# Fitting a minibinder to the strands of a DUF3039 protein

The site on this DUF3039 domain-containing protein from Amycolatopsis poses a mixed chemical problem. Its strands display tryptophan, methionine and other nonpolar side chains, with acids and arginines close by. A binder has to cover the greasy surface while accommodating charges of both signs, which are costly to pull out of water without a partner.

Target sequence: MVVLASTYDPPEWRTADGELHLVVERQIWGDEIAVRTVEPCDRMIRVSGADMRRPDAPPCHFCARAAREHYPTVAIASSSGSDRG

Starting minibinder, 93 residues: SEEEKREFRRVAKESIRRLDRAIERAEDKEDRRVLRRARAYLRFVLEFEDITEEHMRMAAQFVISLFENAKKPSPLLRREKRYHVKNLKKYAQ

Modelled complex:
Amino acid sequence: MVVLASTYDPPEWRTADGELHLVVERQIWGDEIAVRTVEPCDRMIRVSGADMRRPDAPPCHFCARAAREHYPTVAIASSSGSDRG
Amino acid sequence: SEEEKREFRRVAKESIRRLDRAIERAEDKEDRRVLRRARAYLRFVLEFEDITEEHMRMAAQFVISLFENAKKPSPLLRREKRYHVKNLKKYAQ
């Protein structure tokens, strides 16, 4: 089995589907890029070119909660989403 | 083929329904994690408007790999593995 994936530890903020999500993994699906989000968001989300150019999207509610509760270093640094591109 | 894509969608939807029930019944946190990830892949691929053969192959390969790589599967997870691997194996080729 061939898996084209990058993992993030700690998770990283990335825009997907118009919202900032806290991402644990990035995968290549042919010509598509997908991200897998933290629990409890628990999504696989396709990342568009527009998403890649929108670092200041509003944060997903579930991902913001997860950051506050489980990833405090990431919540302080990137919960606003202003520093990520 | 369009027939194969329709059959894949049917199989994936049925797998998701079964995974929903298994997630509700699972007592072990690691089992639930595997089941939820498997469900996430199937839900994701069903979101594509035009599912390609590569998408079907990747989704099947990822789900099978999740089950195969589970370290201490409970009896529930082993039964789920048998079911989902059997139904998805032809797409992973």

Every structure and binding outcome here is a computed prediction, and none comes from an experiment. The binder meets the target with helix 2, helix 3 and the loop between them. Each mutant is made from, and compared with, the parent sequence, meaning the best design so far. Mutations are always in the binder.

## The helices over the target's strands

Q: What do F44Y and F62Y do? Binder F44 lies against target W29, A34, M44, I45 and R46, while binder F62 touches target V3, Q27 and W29.

A: Computed binding goes down, and the mutant has no reliable placement on the target. Burying the added hydroxyls may be costly, though either mutation could be responsible.

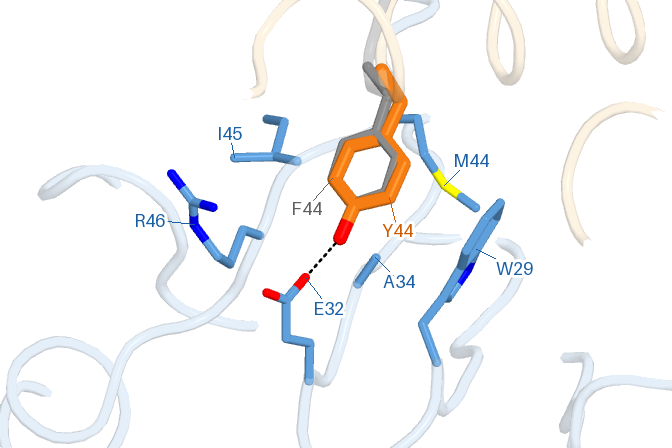
F44Y beside target W29, A34, M44, I45 and R46, with the old side chain gray, the new one orange and target residues blue. Throughout, dashed lines are the polar contacts of just the one model drawn; the text goes by what most predictions agree on, which may be fewer bonds.

Q: What about H55Y with M58I, on helix 3? Binder H55 only grazes target W29 and E32, and binder M58 rests on that tryptophan.

A: Predicted affinity is about the same, so the parent sequence stays. Binder Y55 contacts target M1 and W29 and hydrogen-bonds to the latter's backbone, while binder I58 reaches target M1, V3 and W29. Binder A59 loses touch with the tryptophan, so gains and losses may cancel.

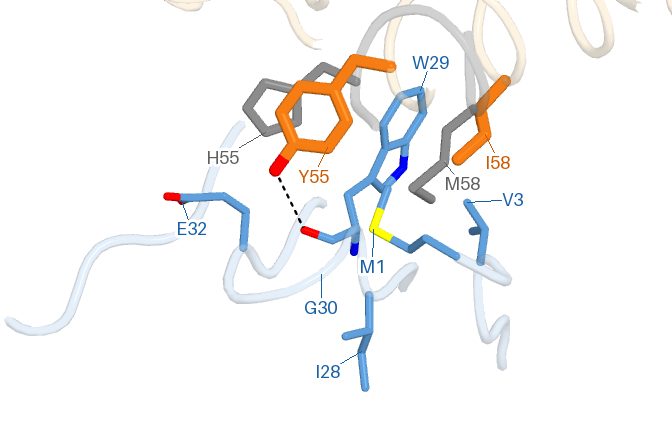
M58I and H55Y near target M1, V3, W29 and E32.

Q: How do R33Q and F44W fare? Binder R33 forms a salt bridge with target E39, and binder F44 occupies the patch around target A34.

A: The pair is expected to reduce affinity. No dependable complex emerges, but tryptophan may be too bulky for the patch, and glutamine cannot keep the salt bridge.

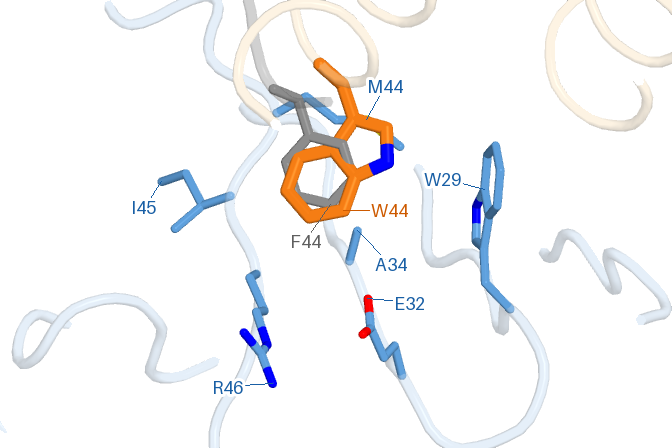
F44W among target W29, A34, M44, I45 and R46.

Q: And R37A with F44Q? Binder R37 sits near the like charge of target R36, while binder F44 covers the nonpolar patch.

A: Computed binding drops sharply, leaving no trustworthy contacts to inspect. A polar amide on a greasy surface plausibly costs more than any relief from charge repulsion returns.

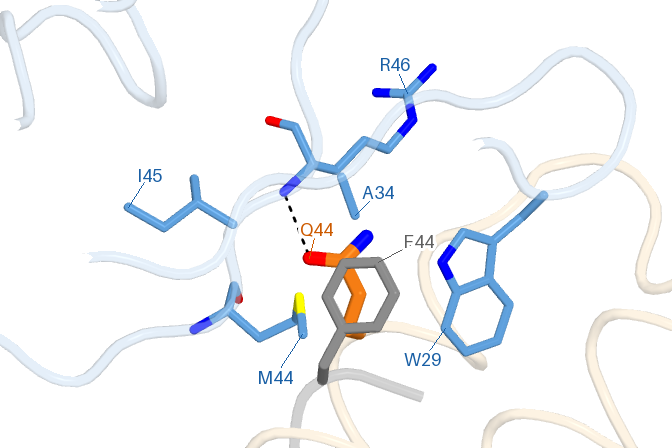
F44Q with target W29, A34, M44, I45 and R46.

## Along helix 2

Q: What follows from R37H and Y41R? Binder R37 neighbours target R36. Binder Y41 hydrogen-bonds to target Q27 and also leans on target W29 and M44.

A: Affinity is expected to fall, and the bound arrangement is uncertain. Arginine at binder position 41 may bring positive charge back near target R36, although the histidine's share is unknown.

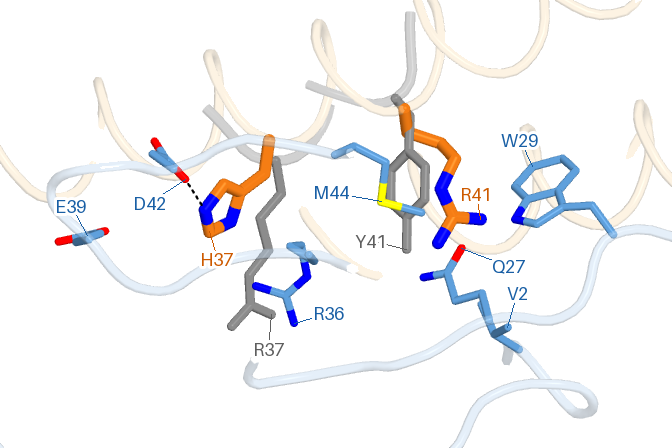
Y41R and R37H near target Q27, W29, R36, D42 and M44.

Q: What happens with R36I and Y41D? The binder's own R36 just brushes target D42, and its Y41 touches target Q27, W29 and M44.

A: Computed binding holds roughly level, and neither mutation is kept. Binder I36 meets target D42, binder D41 forms a salt bridge with target R36, and binder V45 now reaches target W29. These contacts may make up for the missing ring.

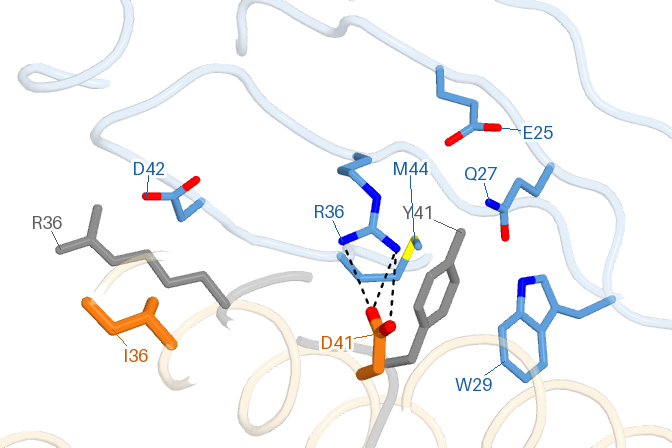
Y41D and R36I with target Q27, W29, R36, D42 and M44.

Q: What do K29R and F44L bring? Binder K29 has no lasting contact with the target, and binder F44 sits among target W29, A34, M44, I45 and R46.

A: They are expected to enhance affinity greatly, and this mutant becomes the parent sequence. Binder L44 keeps the same neighbours, and binder R29 still makes no steady contact. Elsewhere, binder A40 gains contact with target M44 and binder V45 with target W29, whose backbone now hydrogen-bonds to binder H55. The smaller leucine may let the helices settle closer, though it is not tested alone.

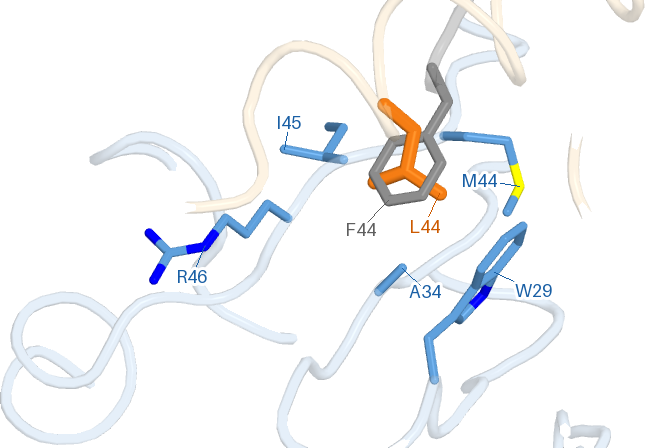
F44L against target W29, A34, M44, I45 and R46.

Q: How about L44F with E47F? Binder L44 covers the nonpolar patch, and binder E47 lies along target R46.

A: Computed binding goes down steeply, with no credible docking. That fits a preference for leucine at binder position 44, but removing an acid beside the target's arginine could also matter.

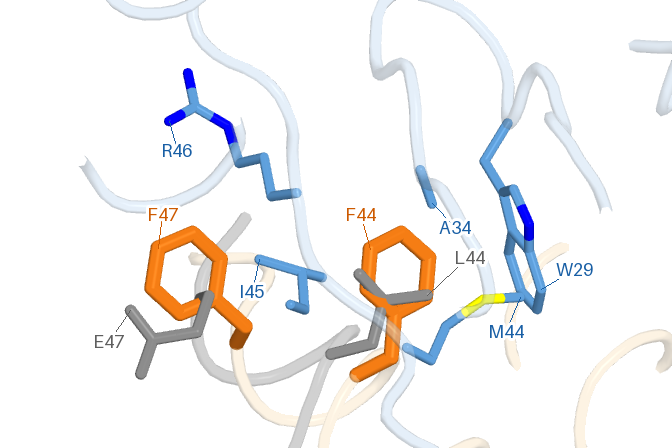
L44F and E47F beside target W29, A34, M44, I45 and R46.

## The charged rim and the loop

Q: What is the effect of R37D and H55R? Binder R37 pairs with target D42 but sits close to target R36. Binder H55 touches target W29 and hydrogen-bonds to its backbone.

A: Computed binding goes up, and both mutations carry forward. Binder D37 forms a salt bridge with target R36. Binder R55 keeps the backbone bond, contacts target M1, W29 and E32, and pairs with target D31. Binder R33 picks up target D42, though it also nears target R36. Better charge matching is the likely reason, with the credit impossible to divide.

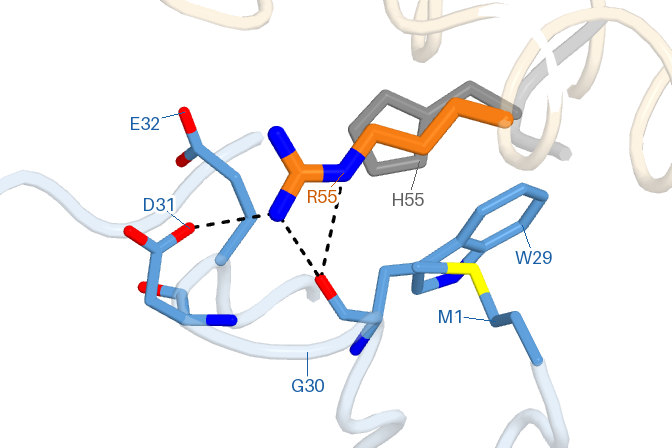
H55R with target M1, W29, G30, D31 and E32.

Q: Where do E47L and F48M lead? Binder E47 touches target R46 and hydrogen-bonds to its backbone. In the loop, binder F48 meets target W29, E32 and R46.

A: A large reduction in affinity is expected, and the binder's position is unresolved. Leucine's side chain cannot make the hydrogen bond, and flexible methionine may be a poor substitute for a flat ring.

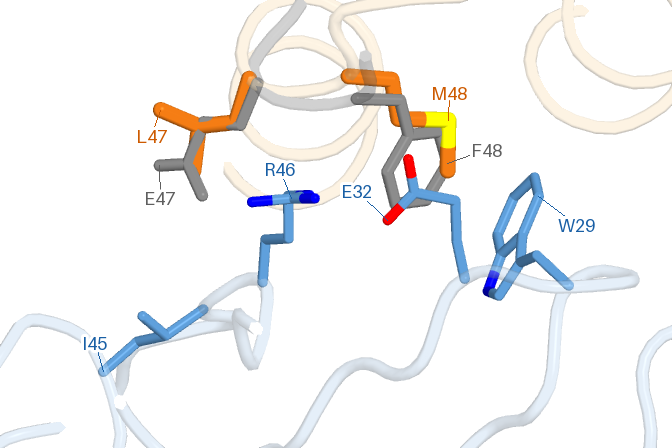
F48M and E47L, overlaid on the parent's pose, near target W29, E32, I45 and R46.

Q: What about E47D and E49P? Binder E47 bonds to the backbone of target R46. Binder E49 forms a salt bridge with that arginine and uses its own backbone to hydrogen-bond to target E32.

A: This mutant is expected to reduce affinity. Binder D47 hardly reaches target R46, and binder P49 rests on target E32 and R46 without either polar link. Aspartate is probably too short, while proline has neither a charge nor a backbone NH.

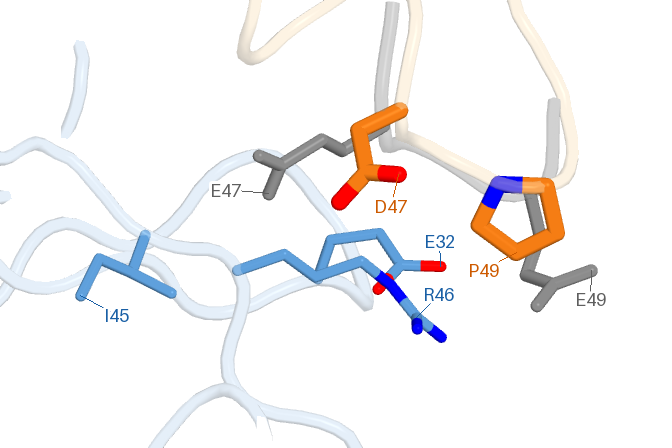
E49P and E47D beside target E32, I45 and R46.

## The helix faces near target M44 and M1

Q: How do A40G and R55G compare with the parent sequence? Binder A40 touches target M44, and binder R55 engages target M1, W29, D31 and E32.

A: Computed binding falls a long way, and no convincing complex is predicted. Losing the arginine's salt bridge and hydrogen bond is a plausible cause, and glycines can also loosen helices.

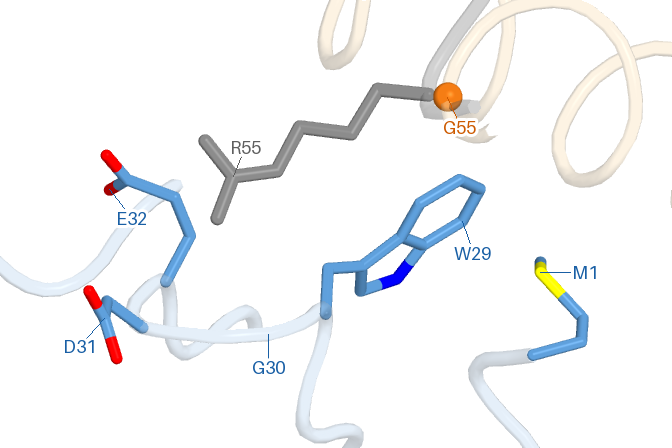
R55G near target M1, W29, G30, D31 and E32.

Q: What comes of Y41H with E54F? Binder Y41 now lies on target W29 and M44, and binder E54 touches target M1.

A: The combination is expected to reduce affinity strongly. Histidine may cover the nonpolar surface less well while lacking the salt bridge that aspartate offers, but there are no reliable contacts to confirm this or to judge E54F.

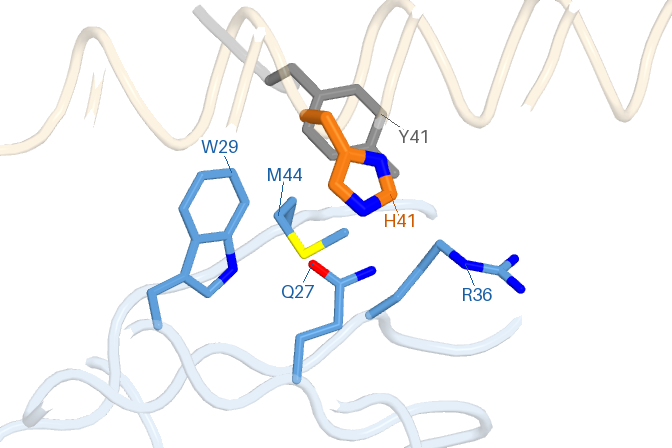
Y41H with target Q27, W29, R36 and M44.

Q: And A40G with M58A? Binder A40 contacts target M44, while binder M58 spans target M1, V3 and W29.

A: These are expected to enhance affinity, and both join the parent sequence. Binder G40 only skims target M44, and binder A58 retains just target W29. The thinner contacts do not explain the gain. Since glycine is tolerated here, R55G looks the likelier cause of the loss when it accompanies A40G.

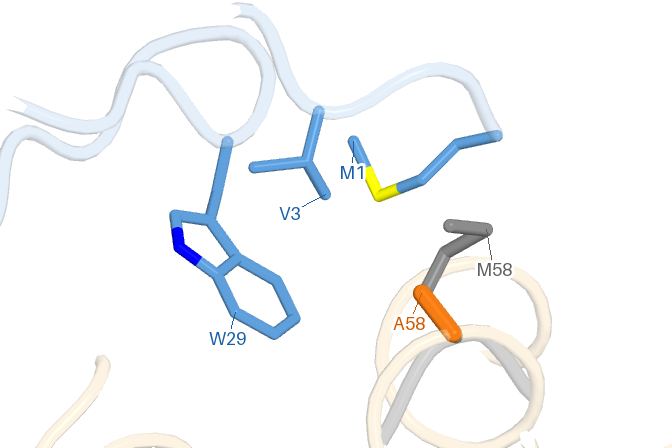
M58A beside target M1, V3 and W29.

## The loop and its flanking helices

Q: What do A38I and F48K do? Binder A38 makes no consistent target contact, and binder F48 rests against target W29, E32 and R46.

A: Computed binding goes down markedly, with no clear binding mode. Lysine may be unable to replace the ring's broad nonpolar face, or isoleucine may disturb the binder's own fold.

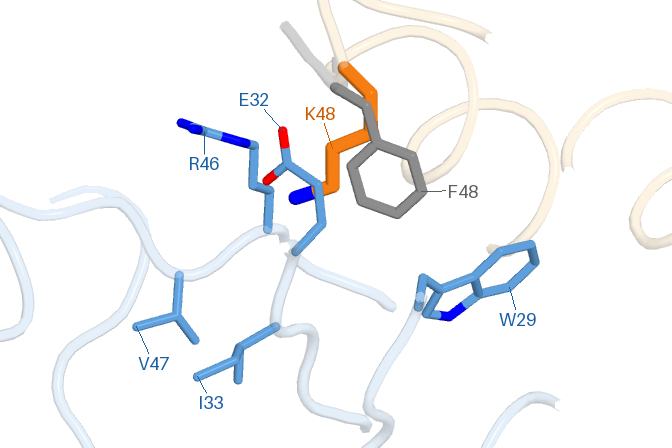
F48K, overlaid on the parent's pose, with target W29, E32 and R46.

Q: What happens with Y41L and R55M? Binder Y41 covers target W29 and M44, and binder R55 links to target D31 and the backbone of target W29.

A: Predicted affinity is much lower, and the placement is doubtful. Methionine has much of arginine's length but cannot reproduce those polar links, which may explain the loss. Removing the tyrosine could add to it.

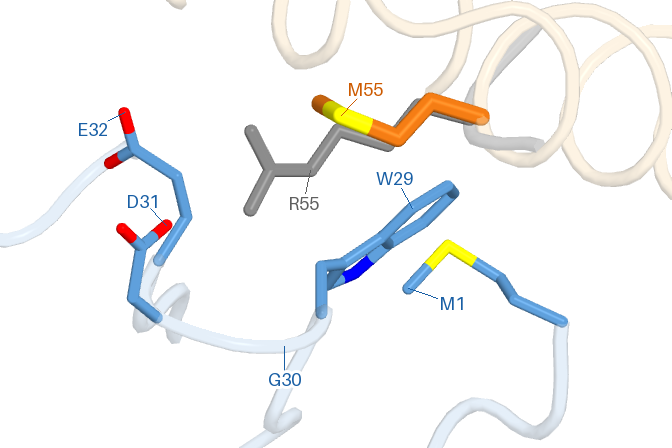
R55M, overlaid on the parent's pose, near target M1, W29, D31 and E32.

Q: How do D37S and E54A fare? Binder D37 pairs with target R36, touches target M44 and sits near the like charge of target D42. Binder E54 contacts target M1.

A: They are expected to reduce affinity substantially. No settled pose is available, but the lost salt bridge is a reasonable suspect, and trimming the glutamate may contribute.

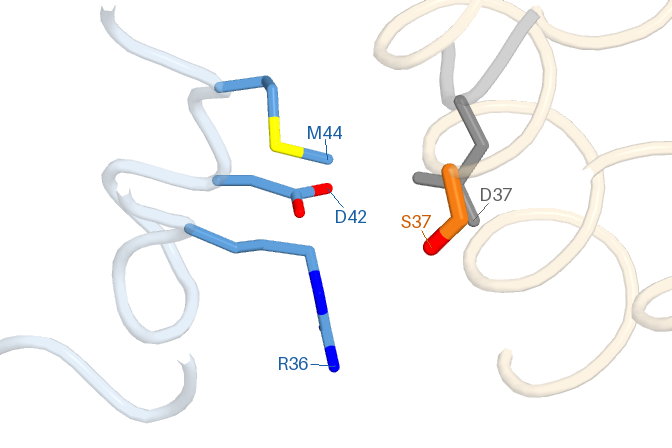
D37S among target R36, D42 and M44.

Q: What about F48K with R55E? Binder F48 and R55 both touch target W29 and E32, with the ring also meeting target R46 and the arginine pairing with target D31.

A: Computed binding plunges, and the complex cannot be modelled with confidence. Glutamate would probably be repelled by target D31 and E32, on top of any cost of losing the loop's ring.

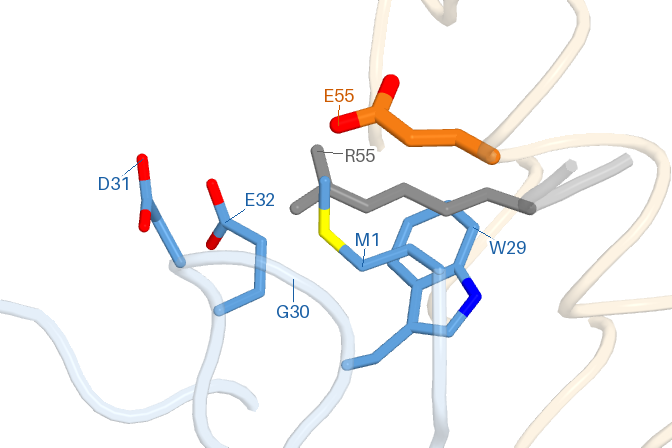
R55E beside target M1, W29, G30, D31 and E32.

Q: What follows from D37R and F48K? Binder D37 holds a salt bridge to target R36, and binder F48 lies against target W29, E32 and R46.

A: A steep fall in affinity is expected, again without a dependable structure. The charge reversal probably restores repulsion from target R36. Every mutant carrying F48K fares far worse, which casts suspicion on the lysine, although it never appears alone.

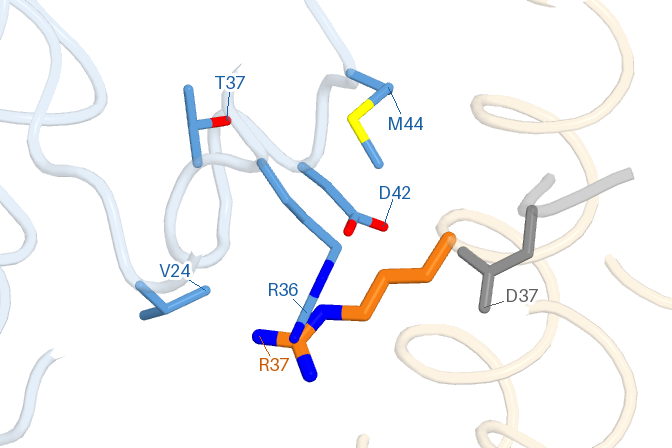
D37R near target R36, D42 and M44.

## The whole interface

The best design overall carries K29R, R37D, A40G, F44L, H55R and M58A. Its computed binding is far stronger than the starting design's, and its interface is predicted with confidence.

Final sequence: SEEEKREFRRVAKESIRRLDRAIERAEDREDRRVLRDARGYLRLVLEFEDITEERMRAAAQFVISLFENAKKPSPLLRREKRYHVKNLKKYAQ

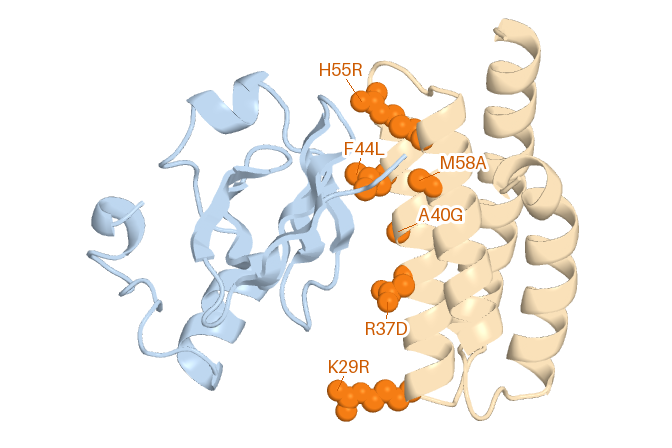
The final complex, with the target pale blue, the binder pale orange and side chains that differ from the start as orange spheres.

The predictions favor a binder that surrounds target W29 with largely nonpolar side chains, here binder Y41, L44, V45, F48, A58, A59 and F62. Size seems to matter: the preferred design has leucine at position 44 and alanine at 58, while keeping phenylalanine at 48. Tyrosine suits position 41, although aspartate, alongside R36I, does about as well in the starting design.

Around that centre, they favor matched charges: an acid at binder position 37 for target R36, and arginine at 55 for target D31 and the backbone of target W29. Glutamates at binder positions 47 and 49 hold target R46, with the backbone of 49 also bonding to target E32.

They disfavor large rings or glutamine at binder position 44, lysine at 48, removing or reversing the charges at 37 and 55, and giving up the polar links at 47 and 49. Because the mutations come in pairs, each of these single-position preferences remains an inference.